Q: A lone cysteine sits in the site, between a glutamine and a glycine, on the ribosome assembly RNA-binding protein YhbY from Bacillota.

The target's sequence is: MLTSKQRSNLKSIAANLDPVAQCGKNGIGENMVKSLSDALEARELIKVNVLTNAEDDAKSLGAELATALRAECVAVIGRKVILYRRSSRKDFKHIEF

The starting minibinder, our first reference, is: RAVFRRARSNGAAIVLIPPGDPELVEAARERSDEAEEVLRFLRRSRRTADYVALILDSDGNLFAMLYTRSELPAVRERFGLTVED

This is the structural model for those sequences.
């Protein structure tokens, strides 16, 4: 579980990231989860754009994504969801935060 | 160079297209009534990616993934795609 300081640091790092994906409004599909899991393994910290008219809906989708991916939802900012998961790759240089 | 692939994986249809390719608009519109939202996202993100995967899940969800050239081998393996070059 991330501390408040850890979340703030990750959010700062993520501020300079471009989104890696856009998710449709019809919820979370199996291939979406697999593709985002691959992105997390490669990058540990990703930004995903979601189709929604309200930030509360984006927060709900972000929580659902985090659960499905076994990841941390670092922040939801407008239509962007920031996700973190430590990579399981053996020789990965992990993000320091 | 453009890479155009079609594959089915677990009921999904997948098209891999460079973000500047004019066929991207047609590919997106053929796959979803959400295409205009996806195309708007891609225009805002066009300089950060070498390829776009348009993925239609078996549930009818369209989503776009942005990939670099270095990520292409893993994408190809996951979805059974053949890559030109």
């Amino acid at each position: 579980m991330l501390t408040s300081k850890q979340r703030s640091n990750l959010k700062s790092i993520a501020a300079n990231l471009d989104p890696v994906a856009q998710c449709g409004k019809n919820g979370i599909g199996e291939n979406m989860v697999k593709s985002l899991s691959d992105a997390l393994e490669a990058r540990e910290l990703i930004k995903v754009n979601v189709l929604t008219n309200a930030e509360d809906d984006a927060k709900s989708l972000g929580a659902e994504l985090a659960t499905a991916l076994r990841a941390e939802c670092v922040a939801v900012i407008g239509r962007k969801v920031i996700l973190y998961r430590r990579s399981s790759r053996k020789d990965f240089k992990h993000i320091e935060f | 160079r453009a890479v155009f692939r079609r594959a089915r994986s677990n009921g999904a249809a997948i098209v891999l297209i460079p973000p500047g390719d004019p066929e991207l608009v047609e590919a997106a519109r053929e796959r979803s009534d959400e295409a205009e939202e996806v195309l708007r996202f891609l225009r805002r993100s066009r300089r950060t990616a070498d390829y776009v995967a348009l993925i239609l899940d078996s549930d009818g969800n369209l989503f776009a993934m942005l990939y670099t050239r270095s990520e292409l081998p893993a994408v190809r393996e996951r979805f059974g795609l053949t890559v030109e070059d």

How does it sit?

A: Its fourth strand pairs with the target's backbone at V20, Q22 and G24, around that cysteine, C23. Its third helix lies against the target helix spanning N31 to R43. All structures and binding effects here are computed, not measured.

Q: Is E34D with T68I an upgrade over the reference?

A: No, it is a large predicted downgrade. Binder E34 hydrogen-bonds to the backbone of target K25, while binder T68 only grazes target R43. The shorter aspartate might fall short, but the mutant has no reliable pose to confirm that.

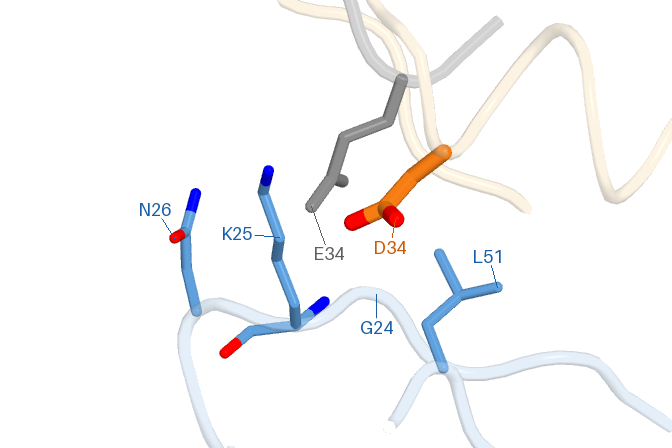
E34D overlaid on the earlier pose near target G24, K25, N26 and L51, with the old side chain gray, the new one orange and target residues blue. Only one of the repeated predictions is pictured each time, with dashes for its possible hydrogen bonds; only those that persist from model to model count as bonds in the text.

Q: Should E37A with Y67K be avoided?

A: Yes, predicted binding drops sharply. Binder E37 rests on target L51, and binder Y67 brushes target S35. Alanine offers less packing surface and lysine replaces a ring with a charge, but without a dependable pose neither can be singled out.

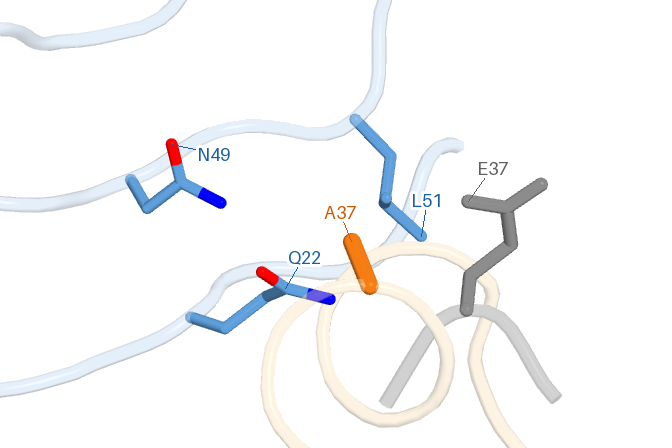
E37A overlaid on the earlier pose near target Q22, N49 and L51.

Q: Would E34I, L62I and E71D make the binder better?

A: Probably not; it looks worse in the prediction, with uncertain placement. Isoleucine cannot make E34's side-chain hydrogen bond, binder L62 pairs with target G24, and aspartate shortens the acid that bridges to target R43. Any of these could matter.

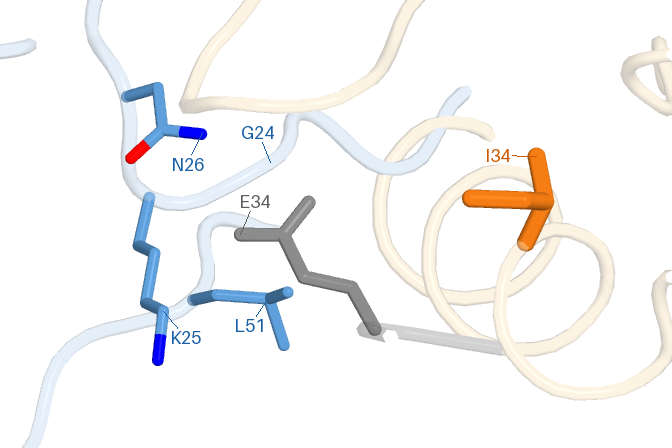
E34I overlaid on the earlier pose near target G24, K25, N26 and L51.

Q: Claim: the L62V, E71Y, F79L mutant binds better than the reference. Agree or disagree?

A: Disagree; it is predicted to bind far worse, and no convincing pose emerges. Tyrosine removes the charge facing target R43, leucine replaces the ring against target N31, and valine shrinks a strand residue. Their effects cannot be separated.

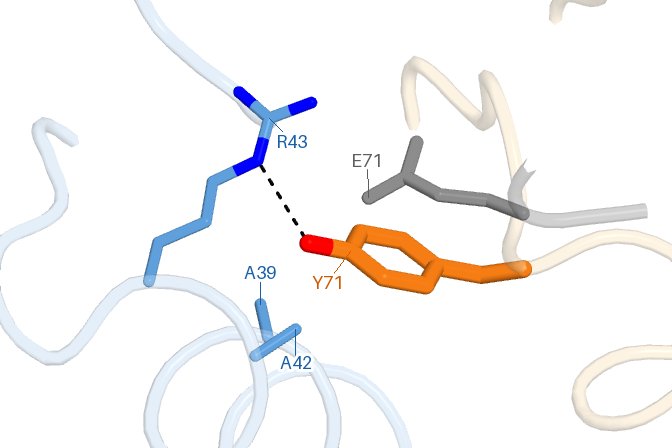
E71Y with target A39, A42 and R43.

Q: Is E34M, E37W and Y67K an upgrade?

A: No, the models make it a steep downgrade. The glutamates beside target K25 and L51 become hydrophobic, and the docking becomes unclear. Y67K has now appeared in two poor mutants, though never alone.

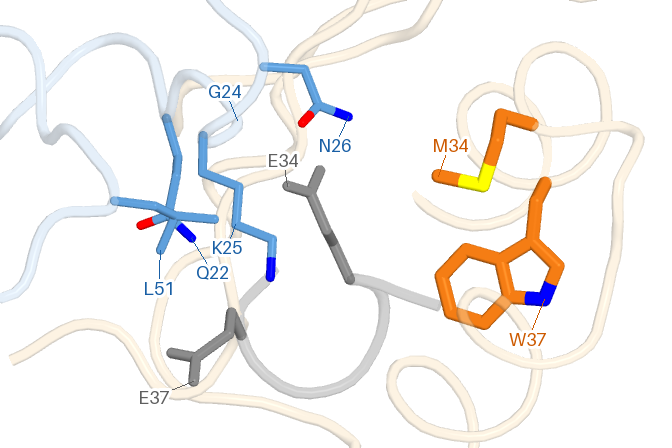
E34M and E37W overlaid on the earlier pose near target Q22, G24, K25, N26 and L51.

Q: Should L62Y with F63I be avoided?

A: Yes, computed binding falls a long way. Binder L62 pairs with target G24, and binder F63 lies across target N31, M32 and S35. Both side chains change shape in the pairing strand, and no trustworthy pose shows which matters.

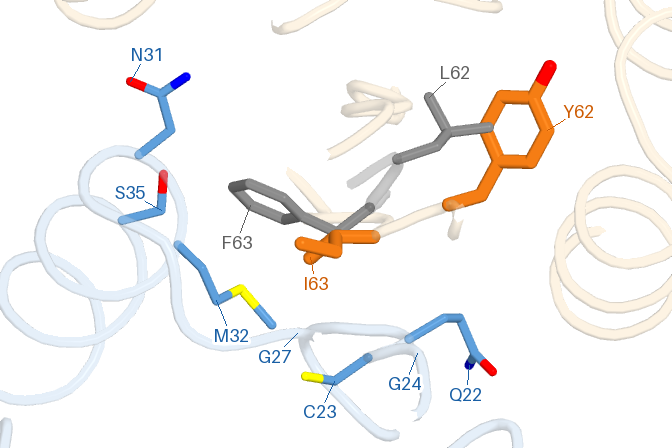
F63I and L62Y with target Q22, C23, G24, N31, M32 and S35.

Q: Would E37K with F79W make the binder better?

A: Probably not; predicted binding looks about unchanged. Tryptophan leans on target N31 as phenylalanine does, so a larger ring seems tolerated. Lysine gives up E37's contacts with target Q22 and L51 and approaches the like-charged target K25, while binder T48 leaves target D18. The contacts don't explain why this costs so little. The starting design remains the reference.

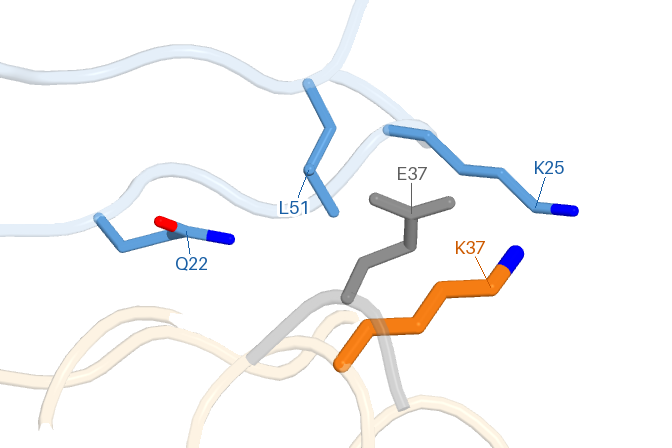
E37K with target Q22, K25 and L51.

Q: Claim: L62Y alone gives a better binder. Agree or disagree?

A: Agree, it is predicted to bind better and becomes the reference. Tyrosine keeps the backbone pairing with target G24, packs against target Q22, C23, G24 and L51, and hydrogen-bonds to Q22. A ring with a polar tip plausibly suits this partly polar patch. Binder E37 gains a salt bridge to target R79 and binder V38 reaches target L51, though binder E34 loses its hydrogen bond. This also points to F63I as the trouble in the earlier pair.

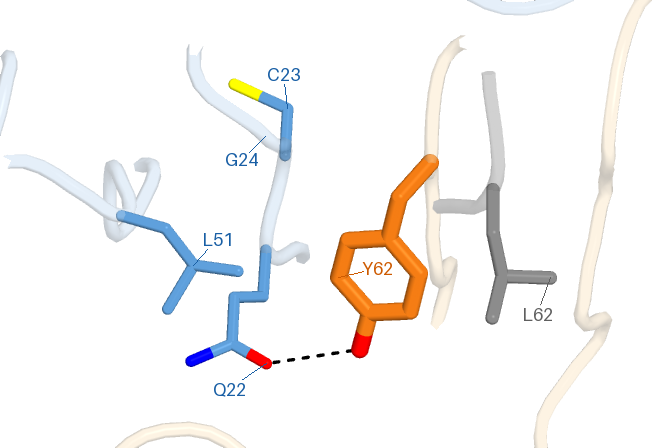
L62Y with target Q22, C23, G24 and L51.

Q: Is V38A with Y62F an upgrade?

A: No, it is a predicted downgrade. Phenylalanine lacks the hydroxyl for target Q22 and only skims target G24, while alanine loses valine's contact with target L51. Either loss could be responsible.

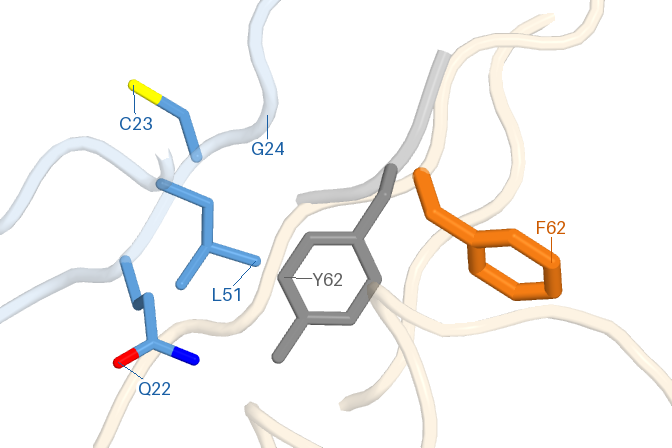
Y62F with target Q22, C23, G24 and L51.

Q: Should A64E with E71S be avoided?

A: Yes, expected binding drops heavily, leaving no credible pose. Binder A64 pairs with target Q22, where a long, charged side chain may fit badly. Serine also gives up the salt bridge to target R43.

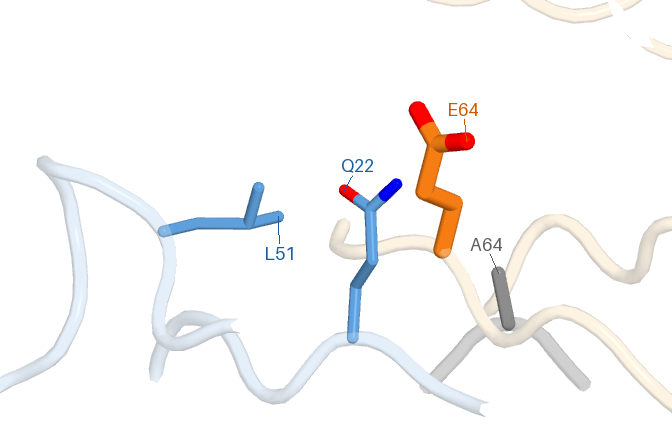
A64E with target Q22 and L51.

Q: Would I17A, A74R and V75F make the binder better?

A: Probably, yes; it looks far better in the prediction, and all three enter the reference. None of the old residues touches the target steadily. The new R74 reaches target D38, an acid that should suit arginine, although target R89 is also close. Binder A17 and F75 make no steady target contact and might act through the fold. Elsewhere, binder E34 regains its hydrogen bond and binder V38 leaves target L51. No single change can take the credit.

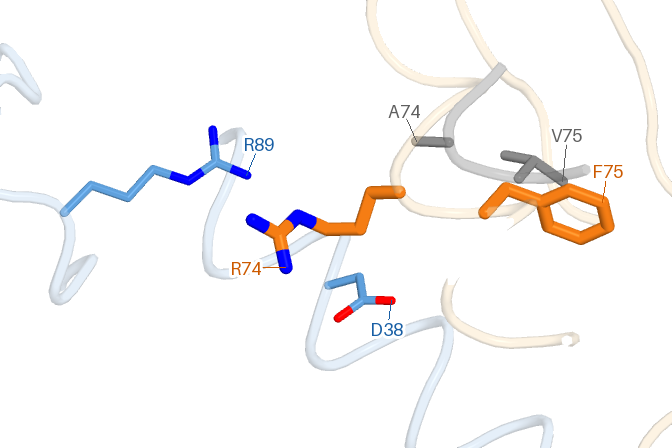
A74R and V75F with target D38 and R89.

Q: Claim: the E34R, F41A, M65H mutant is a better binder. Agree or disagree?

A: Disagree; modelled binding is much worse, with no settled pose. Binder F41 covers target A21 and Q22, and binder M65 nestles against target A21, S35 and L36. A smaller residue and a more polar one probably weaken that packing, while arginine puts positive charge beside target K25.

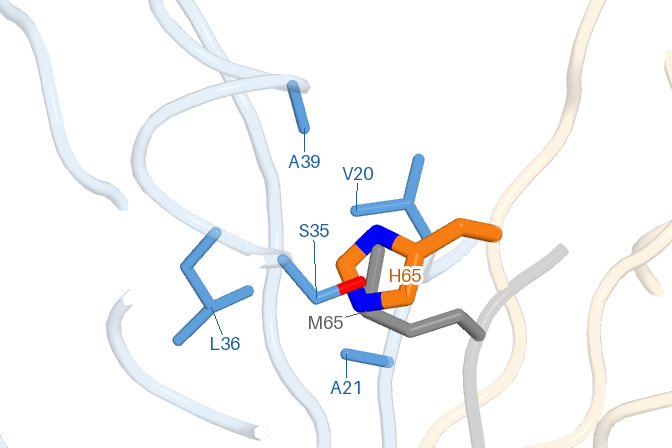
M65H with target V20, A21, S35, L36 and A39.

Q: Is L39I, L56Q and L66A an upgrade?

A: Yes, it is a predicted upgrade and the new reference. Binder Q56 makes a backbone hydrogen bond with target N31, which leucine does not. Binder A66 keeps the pairing and packing with target V20 and adds a backbone hydrogen bond with target R43. Position 39 stays off the interface. Binder F41 spreads onto target P19 and V20, perhaps helped by the smaller A66, and binder T48 hydrogen-bonds to target D18, while E34's bond disappears again.

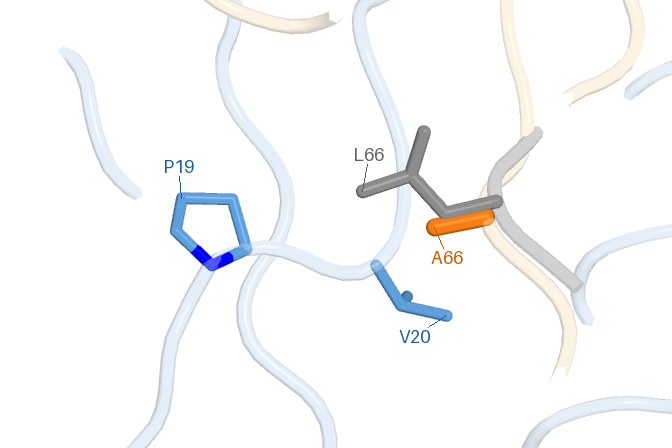
L66A with target P19 and V20.

Q: Should D57T, R78Q and F79T be avoided?

A: Yes, predicted binding drops steeply. Binder D57 hydrogen-bonds to the backbone of target E30, N31 and M32, at a helix start, where exposed amides typically welcome an acid. Threonine keeps only a contact with target G29. Binder Q78 trades the salt bridge to target D38 for a hydrogen bond to target S35, and binder T79 loses touch with target N31.

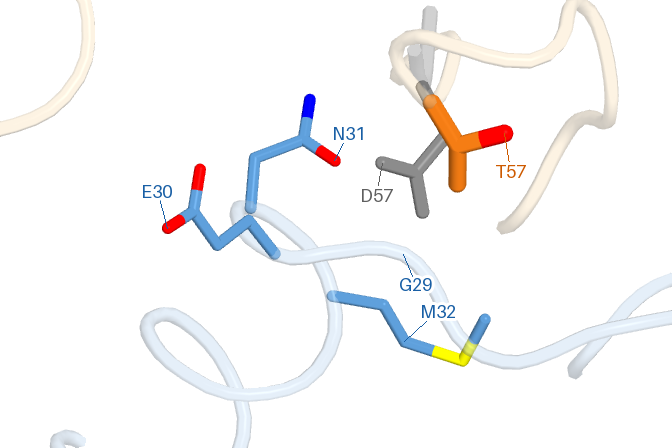
D57T with target G29, E30, N31 and M32.

Q: Would R5L with R29Y make the binder better?

A: Probably, yes; predicted binding improves, and both are carried forward. Neither position contacts the target steadily, before or after. Binder N10 gains a hydrogen bond to target N31, and binder R78 no longer has a close like-charge encounter with target K34. The effect seems indirect, and the contacts don't reveal its cause.

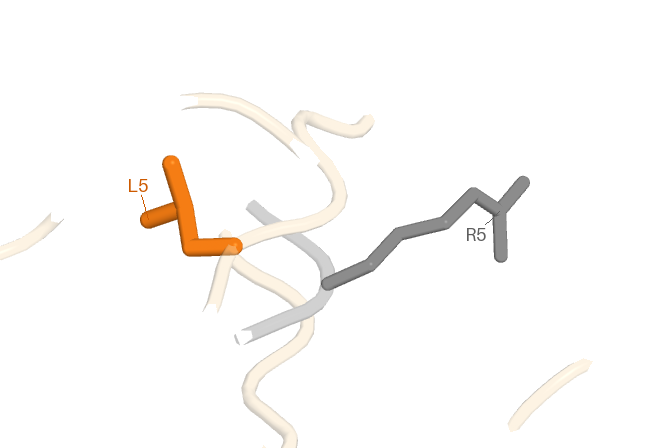
R5L, with no target residue close enough to be drawn.

Q: Claim: the D57L, F63L, R78E mutant beats the reference. Agree or disagree?

A: Disagree; it is expected to bind far worse. Binder L57 packs against target N31 and M32 but cannot cap their helix with hydrogen bonds. Binder L63 retains only M32 from the ring's contacts with target C23, N31, M32 and S35. Binder E78 hydrogen-bonds to target S35 but faces target D38 with like charge. Each could contribute.

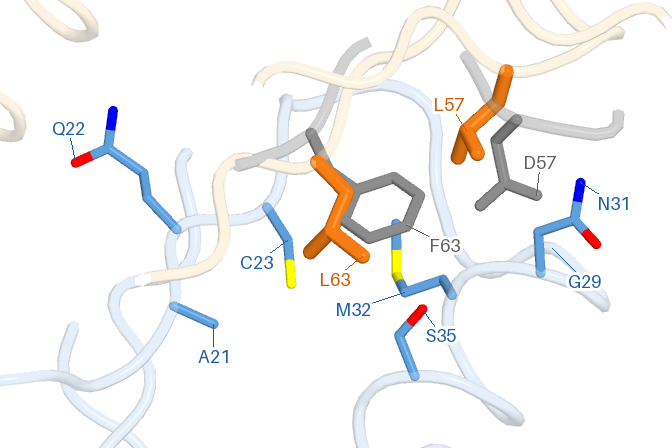
F63L and D57L with target A21, Q22, C23, G29, N31, M32 and S35.

Q: Which design comes out best?

A: The one carrying R5L, I17A, R29Y, L39I, L56Q, L62Y, L66A, A74R and V75F. It is predicted to bind far better than the start, with a confidently modelled interface.

Its sequence is: RAVFLRARSNGAAIVLAPPGDPELVEAAYERSDEAEEVIRFLRRSRRTADYVALIQDSDGNYFAMAYTRSELPRFRERFGLTVED

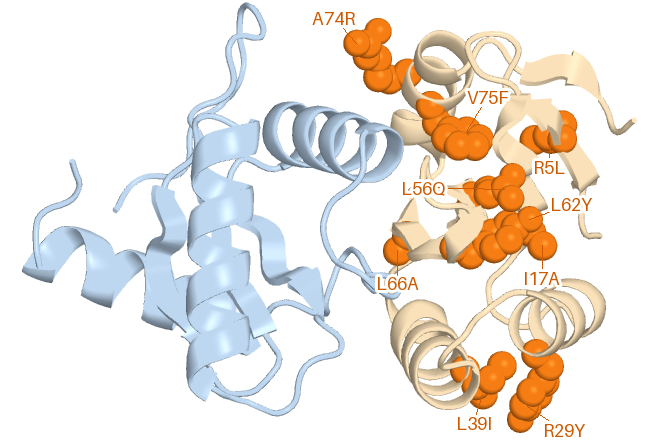
The final complex, with the target pale blue, the binder pale orange and side chains that differ from the start as orange spheres.

Q: What does this target want from a binder?

A: The predictions favor a strand paired with target V20 and Q22, with alanine serving at binder positions 64 and 66. They favor hydrophobic cover from binder F41 over target P19 to Q22, F63 against target C23 and the neighboring helix, M65 by target A21 and L36, and an aromatic ring at 79 on target N31. Tyrosine at 62 is the only change shown to help alone, although its contacts are not steady in the final model.

Around that core, they favor binder D57 capping the target helix, E71 opposite target R43, and R74 and R78 opposite target D38. They disfavor mutants that shrink the rings at 41 or 63, put polar residues at 64 or 65, or remove the cap or those charge pairs. These warnings come from combined changes, so each position's share remains uncertain.